A nanobody against gluconokinase, step by step

The target is gluconokinase from Anura, the frogs and toads; the sequence shown may be one domain of it.

Target sequence: MIVVVMGVSGSGKTLVGSLLANQMSCTFYDADDYHPLENKRKMSQGIPLNDQDRQPWLCKLHTLITREKTNGQHVVLACSALKKVYRTILATGKNPLIDNACGEEKEDHSSDILFVHLHGSVEIISKRLQERKGHFMPLSLIQSQFDTLEPPTEPEVYITVDIDQDISKILLEILKKIQNKDQSCCI

Starting nanobody, the binder: QVQLVESGGGLVQAGGSLRLSCAASGRTFSFYDMAWFRQAPGKEREFVAAVFSKGFTLYADSVKGRFTISRDNAKNTVFLQMNSLKPEDTAVYYCAAARVKGPDDETAVEVYWGQGTQVTVSS

The two are predicted to dock like this:
């Protein structure tokens, strides 16, 4: 099983993802660790990434999850994955806008992937972001992430979890839904 | 450029009140999100309260119910009313102003900080 913990910045993807992987006794990947150097440079300068910048990064992540799945392993990935096209690339290695998006070594994991959308209000997300070591984040930047967000919809396999609760309750909710959906996911 | 000047700090006994002011120089104050942060000696600067350009307010849990942030766009001023002060509120208080720079909302963030004003709460 592949679990992608997704959501806007400040939703707790890394914390929830790492703790979930520990409970599942599987590998955790943080997508931000796999950006090419050019993307890291843009992000350090406050320059937003475009979809061309994201393409090679998303393809690398697709390769990582495919490798874990081929080895019969569960995997948890923390990735914002705000747009449906990003989630399609993660799941299939295909981008409907670009022929041969991730090259020739792609596998379709759409029936074996679960997107966990960590959902919170602008208020809750804003508060979490302002509490990060005295960094003042303008509301328009936070709002732009919400405007970019395309919530998962069928036929995507997903669950939405409210972040305005204790971390232990968040993890329990995710684990219960994983157990309930294991019978409908492919092996 | 935006310059921020804090005032209203000082020494006050526990349970007392202070009102901080932050005067902003600039013609577009109403476009900025405004905040107060504080830093005690030997600690990291921490968020206290924000009032966003659209009027939305946000408070740290440690001050909620005791502190009130407000802004007067006509006077280019943001205020922090601090009631029921505790010794733990002792810090240098900094005013901050932020906005997204440029025509798209994802280009860059401008952040300006004041010099700070000392608040000391004695028992």
């Amino acid at each position: 099983m592949i679990v992608v913990v997704m959501g806007v910045s400040g939703s707790g993807k890394t914390l929830v993802g790492s703790l979930l992987a520990n409970q599942m006794s599987c590998t955790f990947y943080d997508a931000d660790d796999y950006h090419p150097l050019e993307n890291k440079r843009k992000m350090s300068q406050g320059i937003p990434l475009n979809d061309q910048d994201r393409q090679p990064w998303l393809c690398k992540l697709h390769t990582l999850i495919t490798r874990e799945k081929t080895n019969g392993q569960h995997v948890v990935l923390a990735c914002s994955a705000l747009k449906k096209v990003y989630r399609t690339i993660l799941a299939t290695g295909k981008n409907p806008l670009i022929d041969n998006a991730c090259g020739e070594e792609k596998e379709d994991h759409s029936s074996d992937i679960l997107f966990v959308h960590l959902h919170g209000s602008v208020e809750i997300i804003s508060k979490r972001l302002q509490e990060r070591k005295g960094h003042f984040m303008p509301l328009s930047l936070i709002q732009s992430q919400f405007d970019t967000l395309e919530p998962p919809t069928e036929p995507e396999v997903y669950i939405t979890v409210d972040i305005d609760q204790d971390i232990s309750k968040i993890l329990l909710e995710i684990l219960k839904k994983i157990q309930n959906k294991d019978q409908s996911c492919c092996i | 450029q935006v310059q921020l000047v804090e005032s209203g700090g000082g020494l006050v006994q526990a349970g007392g009140s202070l009102r901080l002011s932050c005067a902003a120089s600039g013609r577009t104050f109403s476009f900025y999100d405004m905040a107060w942060f504080r830093q005690a000696p030997g600690k990291e600067r921490e968020f206290v309260a924000a009032v966003f350009s659209k009027g939305f307010t946000l408070y740290a849990d440690s001050v909620k119910g005791r502190f009130t942030i407000s802004r007067d766009n006509a006077k280019n001023t943001v205020f922090l009313q601090m009631n029921s002060l505790k010794p733990e509120d002792t810090a240098v208080y900094y005013c901050a102003a932020a906005r997204v720079k440029g025509p798209d909302d994802e280009t860059a963030v401008e952040v300006y900080w004041g010099q700070g004003t000392q608040v000391t709460v004695s028992s």

Every structure and every outcome described here is computed; none has been measured in an experiment.

What happens in step 1, when the starting design serves as the reference and its CDR3 takes A97R + V111L?

Prediction: the double edit ranks far lower than the reference, which stays unchanged. In the reference, the binder's A97 and V111 both lie at the edge of the target's F136, making only light contact. With R97 and L111 the model settles on no dependable placement, so there are no new contacts to read. One plausible reason is that the long, charged arginine suits this spot beside an aromatic ring poorly, but the pair was not separated.

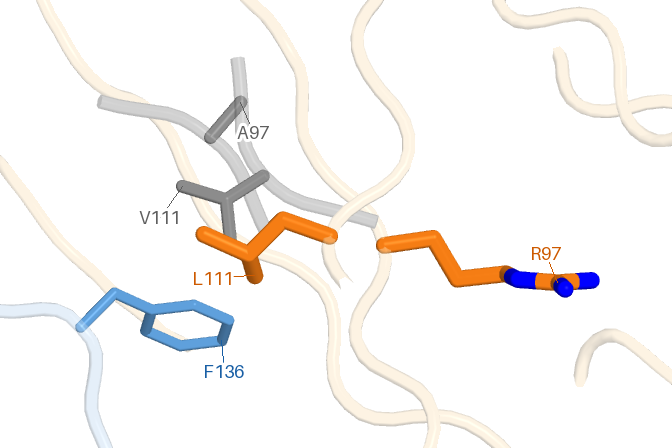
Close-up of A97R and V111L near the target's F136, with the old side chains in gray, the new ones in orange and the target's residue in blue. Throughout, dashed lines are the polar contacts of just the one model drawn; the discussion ignores those that don't recur across predictions.

What does step 2 do, pairing L58E in CDR2 with A96I in CDR3?

Prediction: it underperforms in silico by a wide margin, and the reference is kept. The binder's L58 rests against the target's S126 and K127, while A96 sits against F136. The variant has no trustworthy modelled pose, so what E58 and I96 would touch is unknown. Perhaps E58 gives up useful nonpolar contact and I96 is too bulky beside F136; either could be enough.

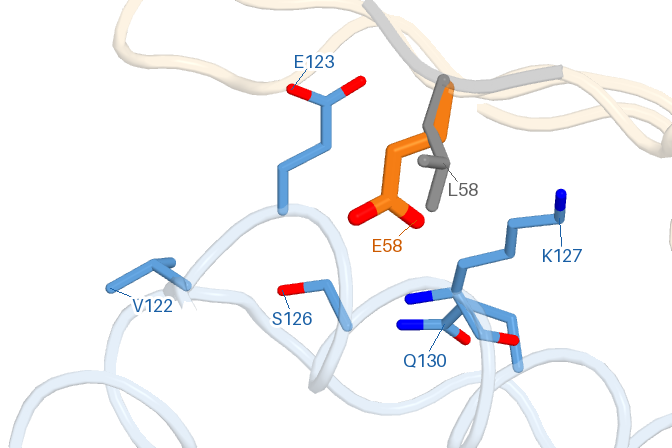
Close-up of L58E, the variant laid onto the earlier design's pose, with the target's V122, E123, S126, K127 and Q130.

How does step 3 compare, with A50N + F56L, both in CDR2?

Prediction: far lower than the reference, so neither edit is carried forward. The binder's A50 makes slight contact with the target's F136, and F56 lies against E123. Once again the model gives no reliable position for the changed design. A likely contributor is the polar asparagine placed next to a greasy aromatic ring, though the loss of F56's own ring cannot be ruled out here.

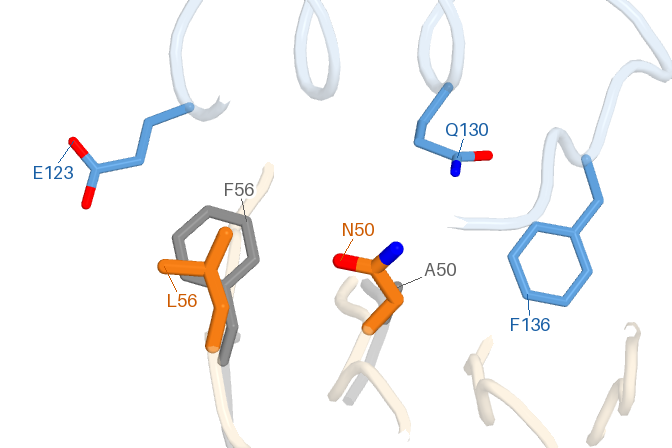
Close-up of A50N and F56L with the target's E123, Q130 and F136.

And step 4, where A35V in CDR1 is joined by D105L in CDR3?

Prediction: this pair also ranks far lower, and the reference does not move. The binder's A35 fits against the target's F136; D105 has no lasting contact with the target. No credible pose emerges for V35 and L105. Valine is bulkier than alanine, which may matter against F136, but D105L also swaps a charge for a greasy side chain, and the two effects are not told apart.

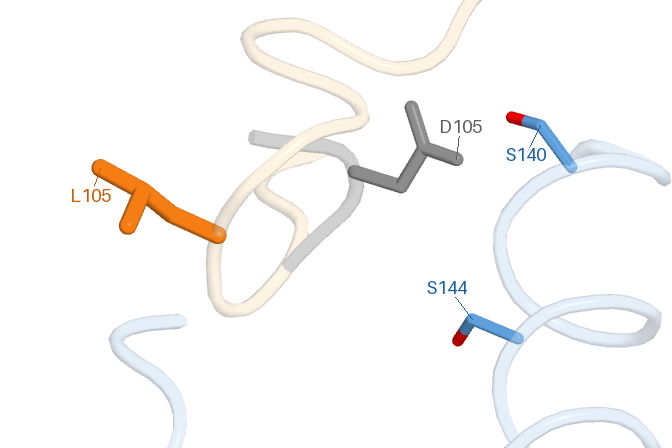
Close-up of D105L, the variant laid onto the earlier design's pose, with the target's S140 and S144.

What of step 5, D33N in CDR1 + F56K in CDR2?

Prediction: it falls far behind the reference in silico and is dropped. The binder's D33 lies against the target's F136, and its side chain hydrogen-bonds to the backbone of L139; F56 covers part of E123. The variant's placement is too uncertain to interpret. K56 would bring a positive charge near the acidic E123, yet that possible attraction does not rescue the pair. Losing D33's negative charge may be part of the cost.

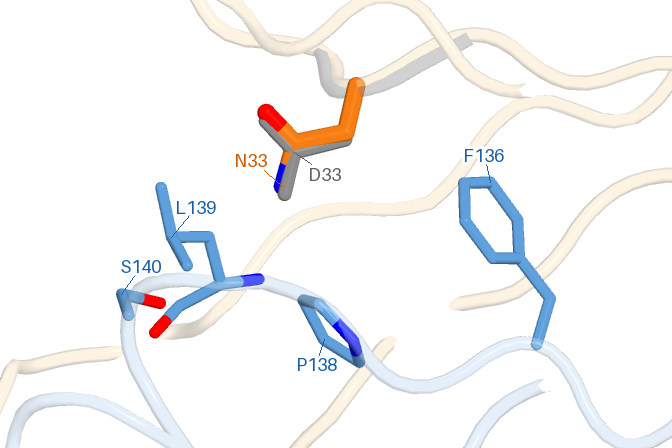
Close-up of D33N, the variant laid onto the earlier design's pose, with the target's F136, P138, L139 and S140.

In step 6, what do E106P + V111E do to CDR3?

Prediction: the pair outperforms the reference in silico, and both edits are carried forward. The binder's E106 had been against the target's P48, and P106 now shows no lasting contact. V111 only grazed F136; E111 packs against H135, and its side chain hydrogen-bonds to H135 and to the backbone of F136. A50 also settles against F136. A polar, acidic side chain plausibly suits H135 better than valine does, but the share owed to P106 is unknown.

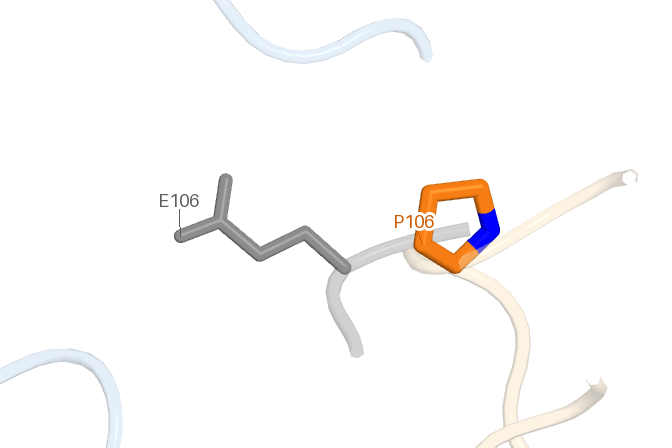
Close-up of E106P, the old binder laid onto the new pose, with no target residue near enough to be drawn.

With those edits in place, what does step 7 bring through F31T in CDR1 + D104S in CDR3?

Prediction: it ranks higher, so T31 and S104 join the reference. Neither position has a steady contact with the target before the change, and neither has one after it. The edits replace a large aromatic side chain and an acidic one with small polar ones, but the contacts do not explain the gain.

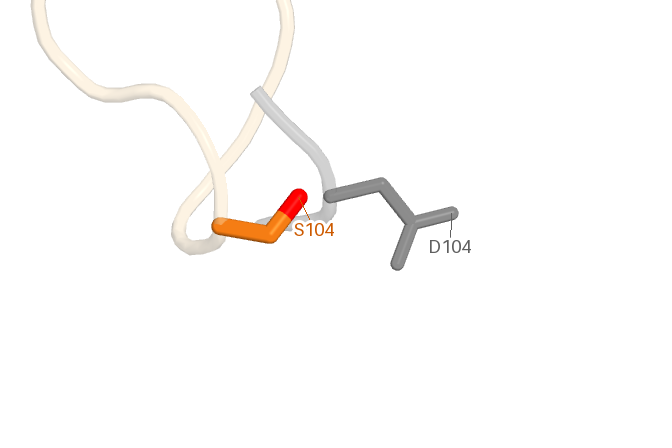
Close-up of D104S, the old binder laid onto the new pose, with no target residue near enough to be drawn.

Where does step 8 land, with K54N + F56L in CDR2?

Prediction: about level with the reference, which is therefore left as it is. The binder's K54 had no firm contact, and N54 now touches the target's L139 lightly. F56 had leaned on E123; L56 leaves it and only brushes L139. Meanwhile the neighboring L58 moves into contact with E123. That substitution of one contact for another may be why the ranking hardly shifts.

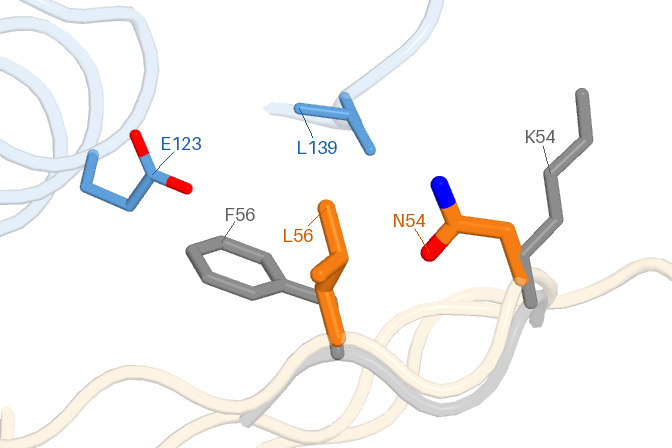
Close-up of K54N and F56L with the target's E123 and L139.

What follows in step 9 from two new tyrosines in CDR2, F52Y + L58Y?

Prediction: the design ranks far lower, and F52 and L58 remain. The binder's F52 packed against the target's F136 and L139; Y52 keeps L139 and gains a hydrogen bond to Q130, but loses F136. Y58 still covers S126 and K127 and adds a hydrogen bond to the backbone of K127. Elsewhere, E111 loses its bond to H135, and D61 comes near E131, two negative charges that should repel. Those losses may outweigh the added polar contacts.

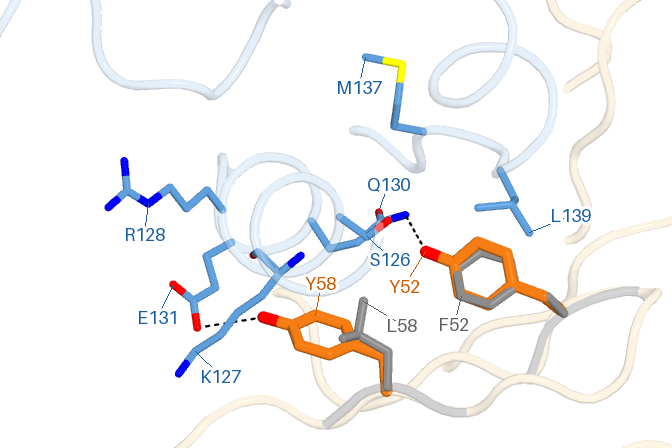
Close-up of F52Y and L58Y with the target's S126, K127, R128, Q130, E131, M137 and L139.

Does step 10, A35I in CDR1 + Y59Q in CDR2, change the picture?

Prediction: it underperforms the reference heavily, and neither edit stays. I35 still packs against the target's F136, as A35 did, and Q59 adds only a faint touch on E131 to the one Y59 had on K127. Around them, however, A96 loses F136, A98 loses P138, and E111 loses its hydrogen bond to the backbone of F136. The binder's D61 and K64 also approach target residues of like charge, E131 and K127. The larger isoleucine may disturb this close fit.

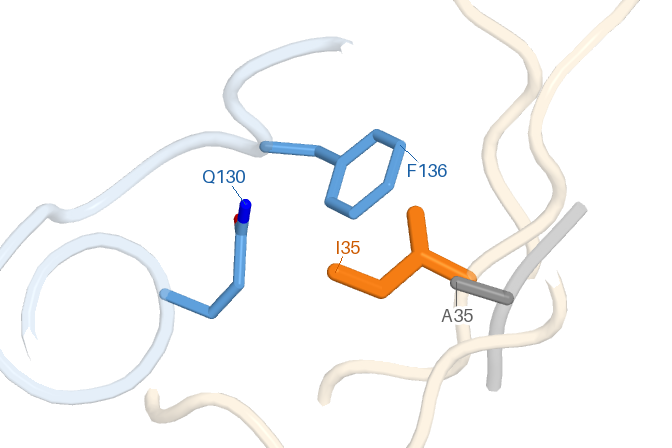
Close-up of A35I with the target's Q130 and F136.

What if, in step 11, CDR2 receives two phenylalanines, L58F + Y59F?

Prediction: far lower than the reference, so L58 and Y59 are retained. F58 holds the contacts L58 had with the target's S126 and K127 and adds E123. Y59's slight touch on K127 disappears. The binder's F56 is no longer against E123, and F37 no longer packs on H135. More contact at position 58 is thus not enough; the bulkier ring possibly displaces its neighbors.

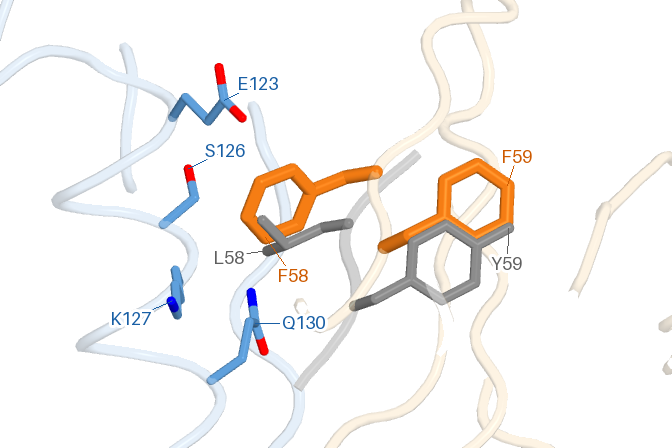
Close-up of L58F and Y59F with the target's E123, S126, K127 and Q130.

How does step 12 fare, combining M34Y in CDR1 with F52I in CDR2?

Prediction: it ranks far below the reference and is set aside. Y34 makes the same light contact with the target's F136 as M34 did. I52 keeps L139 but gives up F136, and T107 loses P48. The binder also gains something: D33's side chain bonds to the backbone of S140, and W113 packs against F136. Losing the aromatic ring at position 52 is a reasonable suspect, though M34Y was not tested alone.

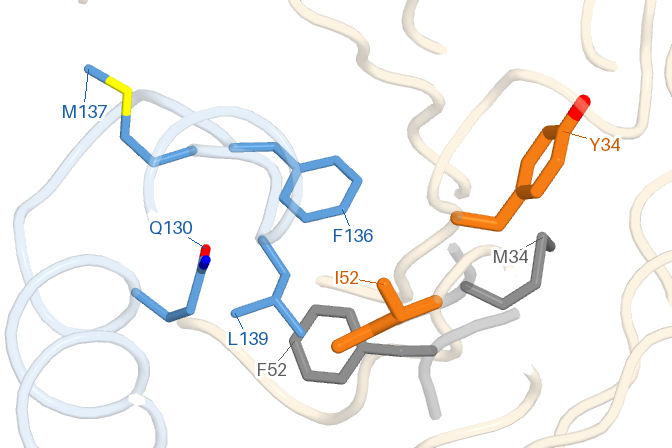
Close-up of M34Y and F52I with the target's Q130, F136, M137 and L139.

What comes of step 13, F52Y in CDR2 + A108P in CDR3?

Prediction: it ranks lower than the reference, which stands. This time Y52 keeps both of F52's partners on the target, F136 and L139. P108 packs more firmly against G46 than A108 did, while the binder's F37 loses H135. The listed contacts offer only a partial explanation; tyrosine's added polarity in a mostly greasy spot may contribute.

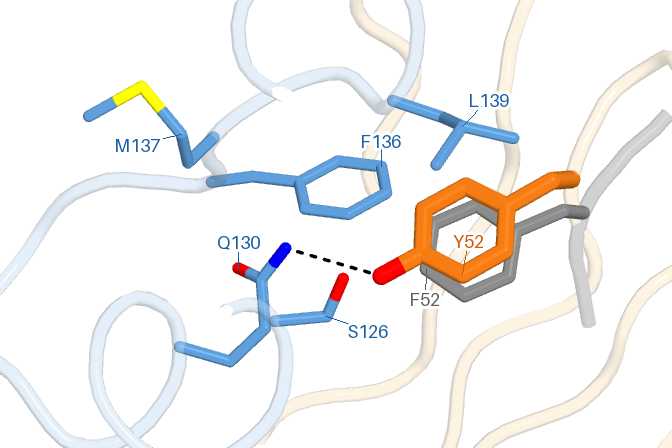
Close-up of F52Y with the target's S126, Q130, F136, M137 and L139.

And step 14, with Y59K in CDR2 + A108T in CDR3?

Prediction: no real difference, so the reference keeps Y59 and A108. K59 touches the target's K127 as lightly as Y59 did, and T108 grazes G46 just as A108 did. With such marginal contacts before and after, an unchanged ranking is unsurprising, even though K59 places a second positive charge near K127.

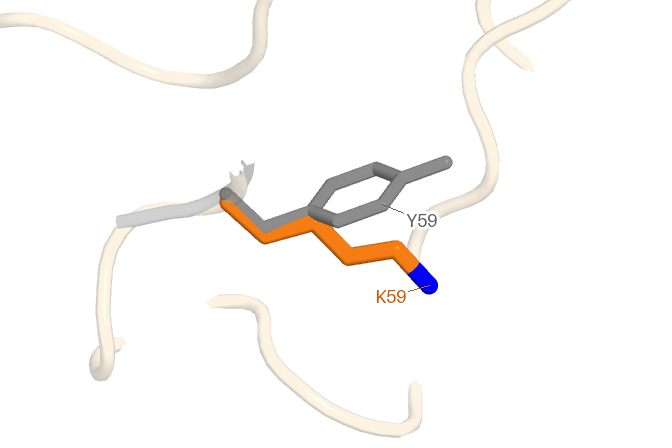
Close-up of Y59K, with no target residue near enough to be drawn.

What does step 15 do with K54N in CDR2 + D105H in CDR3?

Prediction: the pair outperforms the reference in silico, and N54 and H105 are carried forward. N54 lightly touches the target's L139, where K54 had no steady partner. D105 only skimmed G46 and P48; H105 packs properly against G46. The binder's V100 loses its packing on L141 in exchange. The fuller contact from histidine's larger side chain may help, but the gain belongs to the pair.

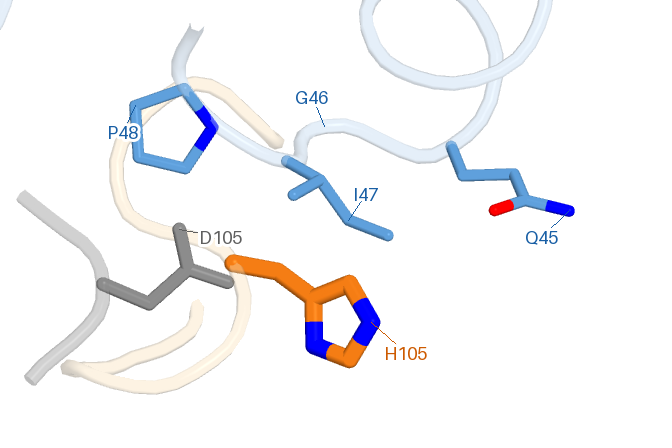
Close-up of D105H with the target's Q45, G46, I47 and P48.

What happens in step 16, when CDR3 takes V100T + E111Y?

Prediction: it ranks lower, and V100 and E111 are kept. T100 gains a hydrogen bond to the target's S140 and packs on L141, both apparent improvements. Y111 still bonds to the backbone of F136 and packs against that residue, but its contact and hydrogen bond with H135 are gone, and A96 no longer packs on F136. Losing the acidic partner for H135 may outweigh what T100 adds.

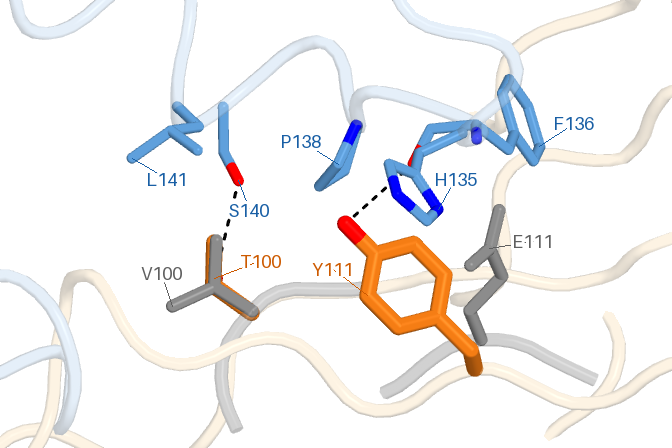
Close-up of V100T and E111Y with the target's H135, F136, P138, S140 and L141.

Finally, what does step 17 show for A96Y + S104G in CDR3?

Prediction: the variant ranks far lower, and the reference is unchanged. Y96 still packs against the target's F136, as A96 did. G104 drops S104's slight contact with G46 and I47. V100 regains L141, but A98 loses P138, and E111 loses its hydrogen bonds to both H135 and the backbone of F136. A large ring in place of a small alanine plausibly upsets these neighbors.

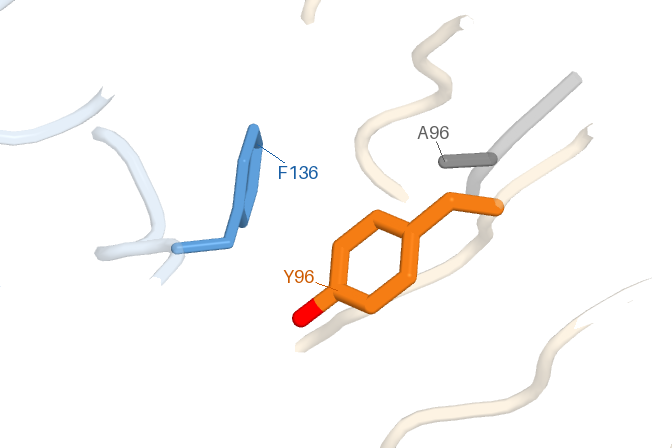
Close-up of A96Y with the target's F136.

The overall best is the reference left by step 15. It carries F31T, K54N, D104S, D105H, E106P and V111E, and ranks far higher than the starting design, with moderate confidence in its modelled interface.

Final nanobody: QVQLVESGGGLVQAGGSLRLSCAASGRTFSTYDMAWFRQAPGKEREFVAAVFSNGFTLYADSVKGRFTISRDNAKNTVFLQMNSLKPEDTAVYYCAAARVKGPSHPTAVEEYWGQGTQVTVSS

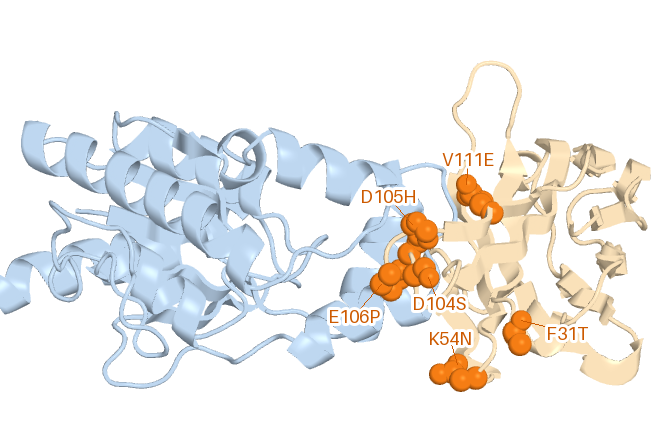
The whole final complex, target in pale blue and binder in pale orange, with the side chains that differ from the start as orange spheres.

What, then, does this target want from a binder? The predictions favor a close fit around the target's F136, built from small alanines at binder positions 35, 50, 96 and 98. Larger side chains at 35 and 96 rank far lower in every pair tried, as does asparagine at 50; position 98 was never varied. Position 52 favors phenylalanine, against F136 and L139: tyrosine and isoleucine both sit in lower-ranked pairs. Position 58 favors leucine, a mid-sized greasy side chain over S126 and K127, since glutamate, tyrosine and phenylalanine all accompany large drops.

Charge matters in a few places. An acid at 111 suits H135, and an acid at 33 reaches the backbone of L139. D61 forms a salt bridge with K127, though it was never edited. In CDR3, H105 against G46 and P106 against P48 belong to the final interface, but each arrived with a partner edit. Positions 56, 59 and 108 look more forgiving, as each has a change that leaves the ranking level in some pair. What to avoid is bulk or misplaced polarity beside F136, and shifts that bring D61 near E131. Nearly all of this rests on paired edits, so these are leanings rather than rules, and whether any of these designs truly binds remains unknown.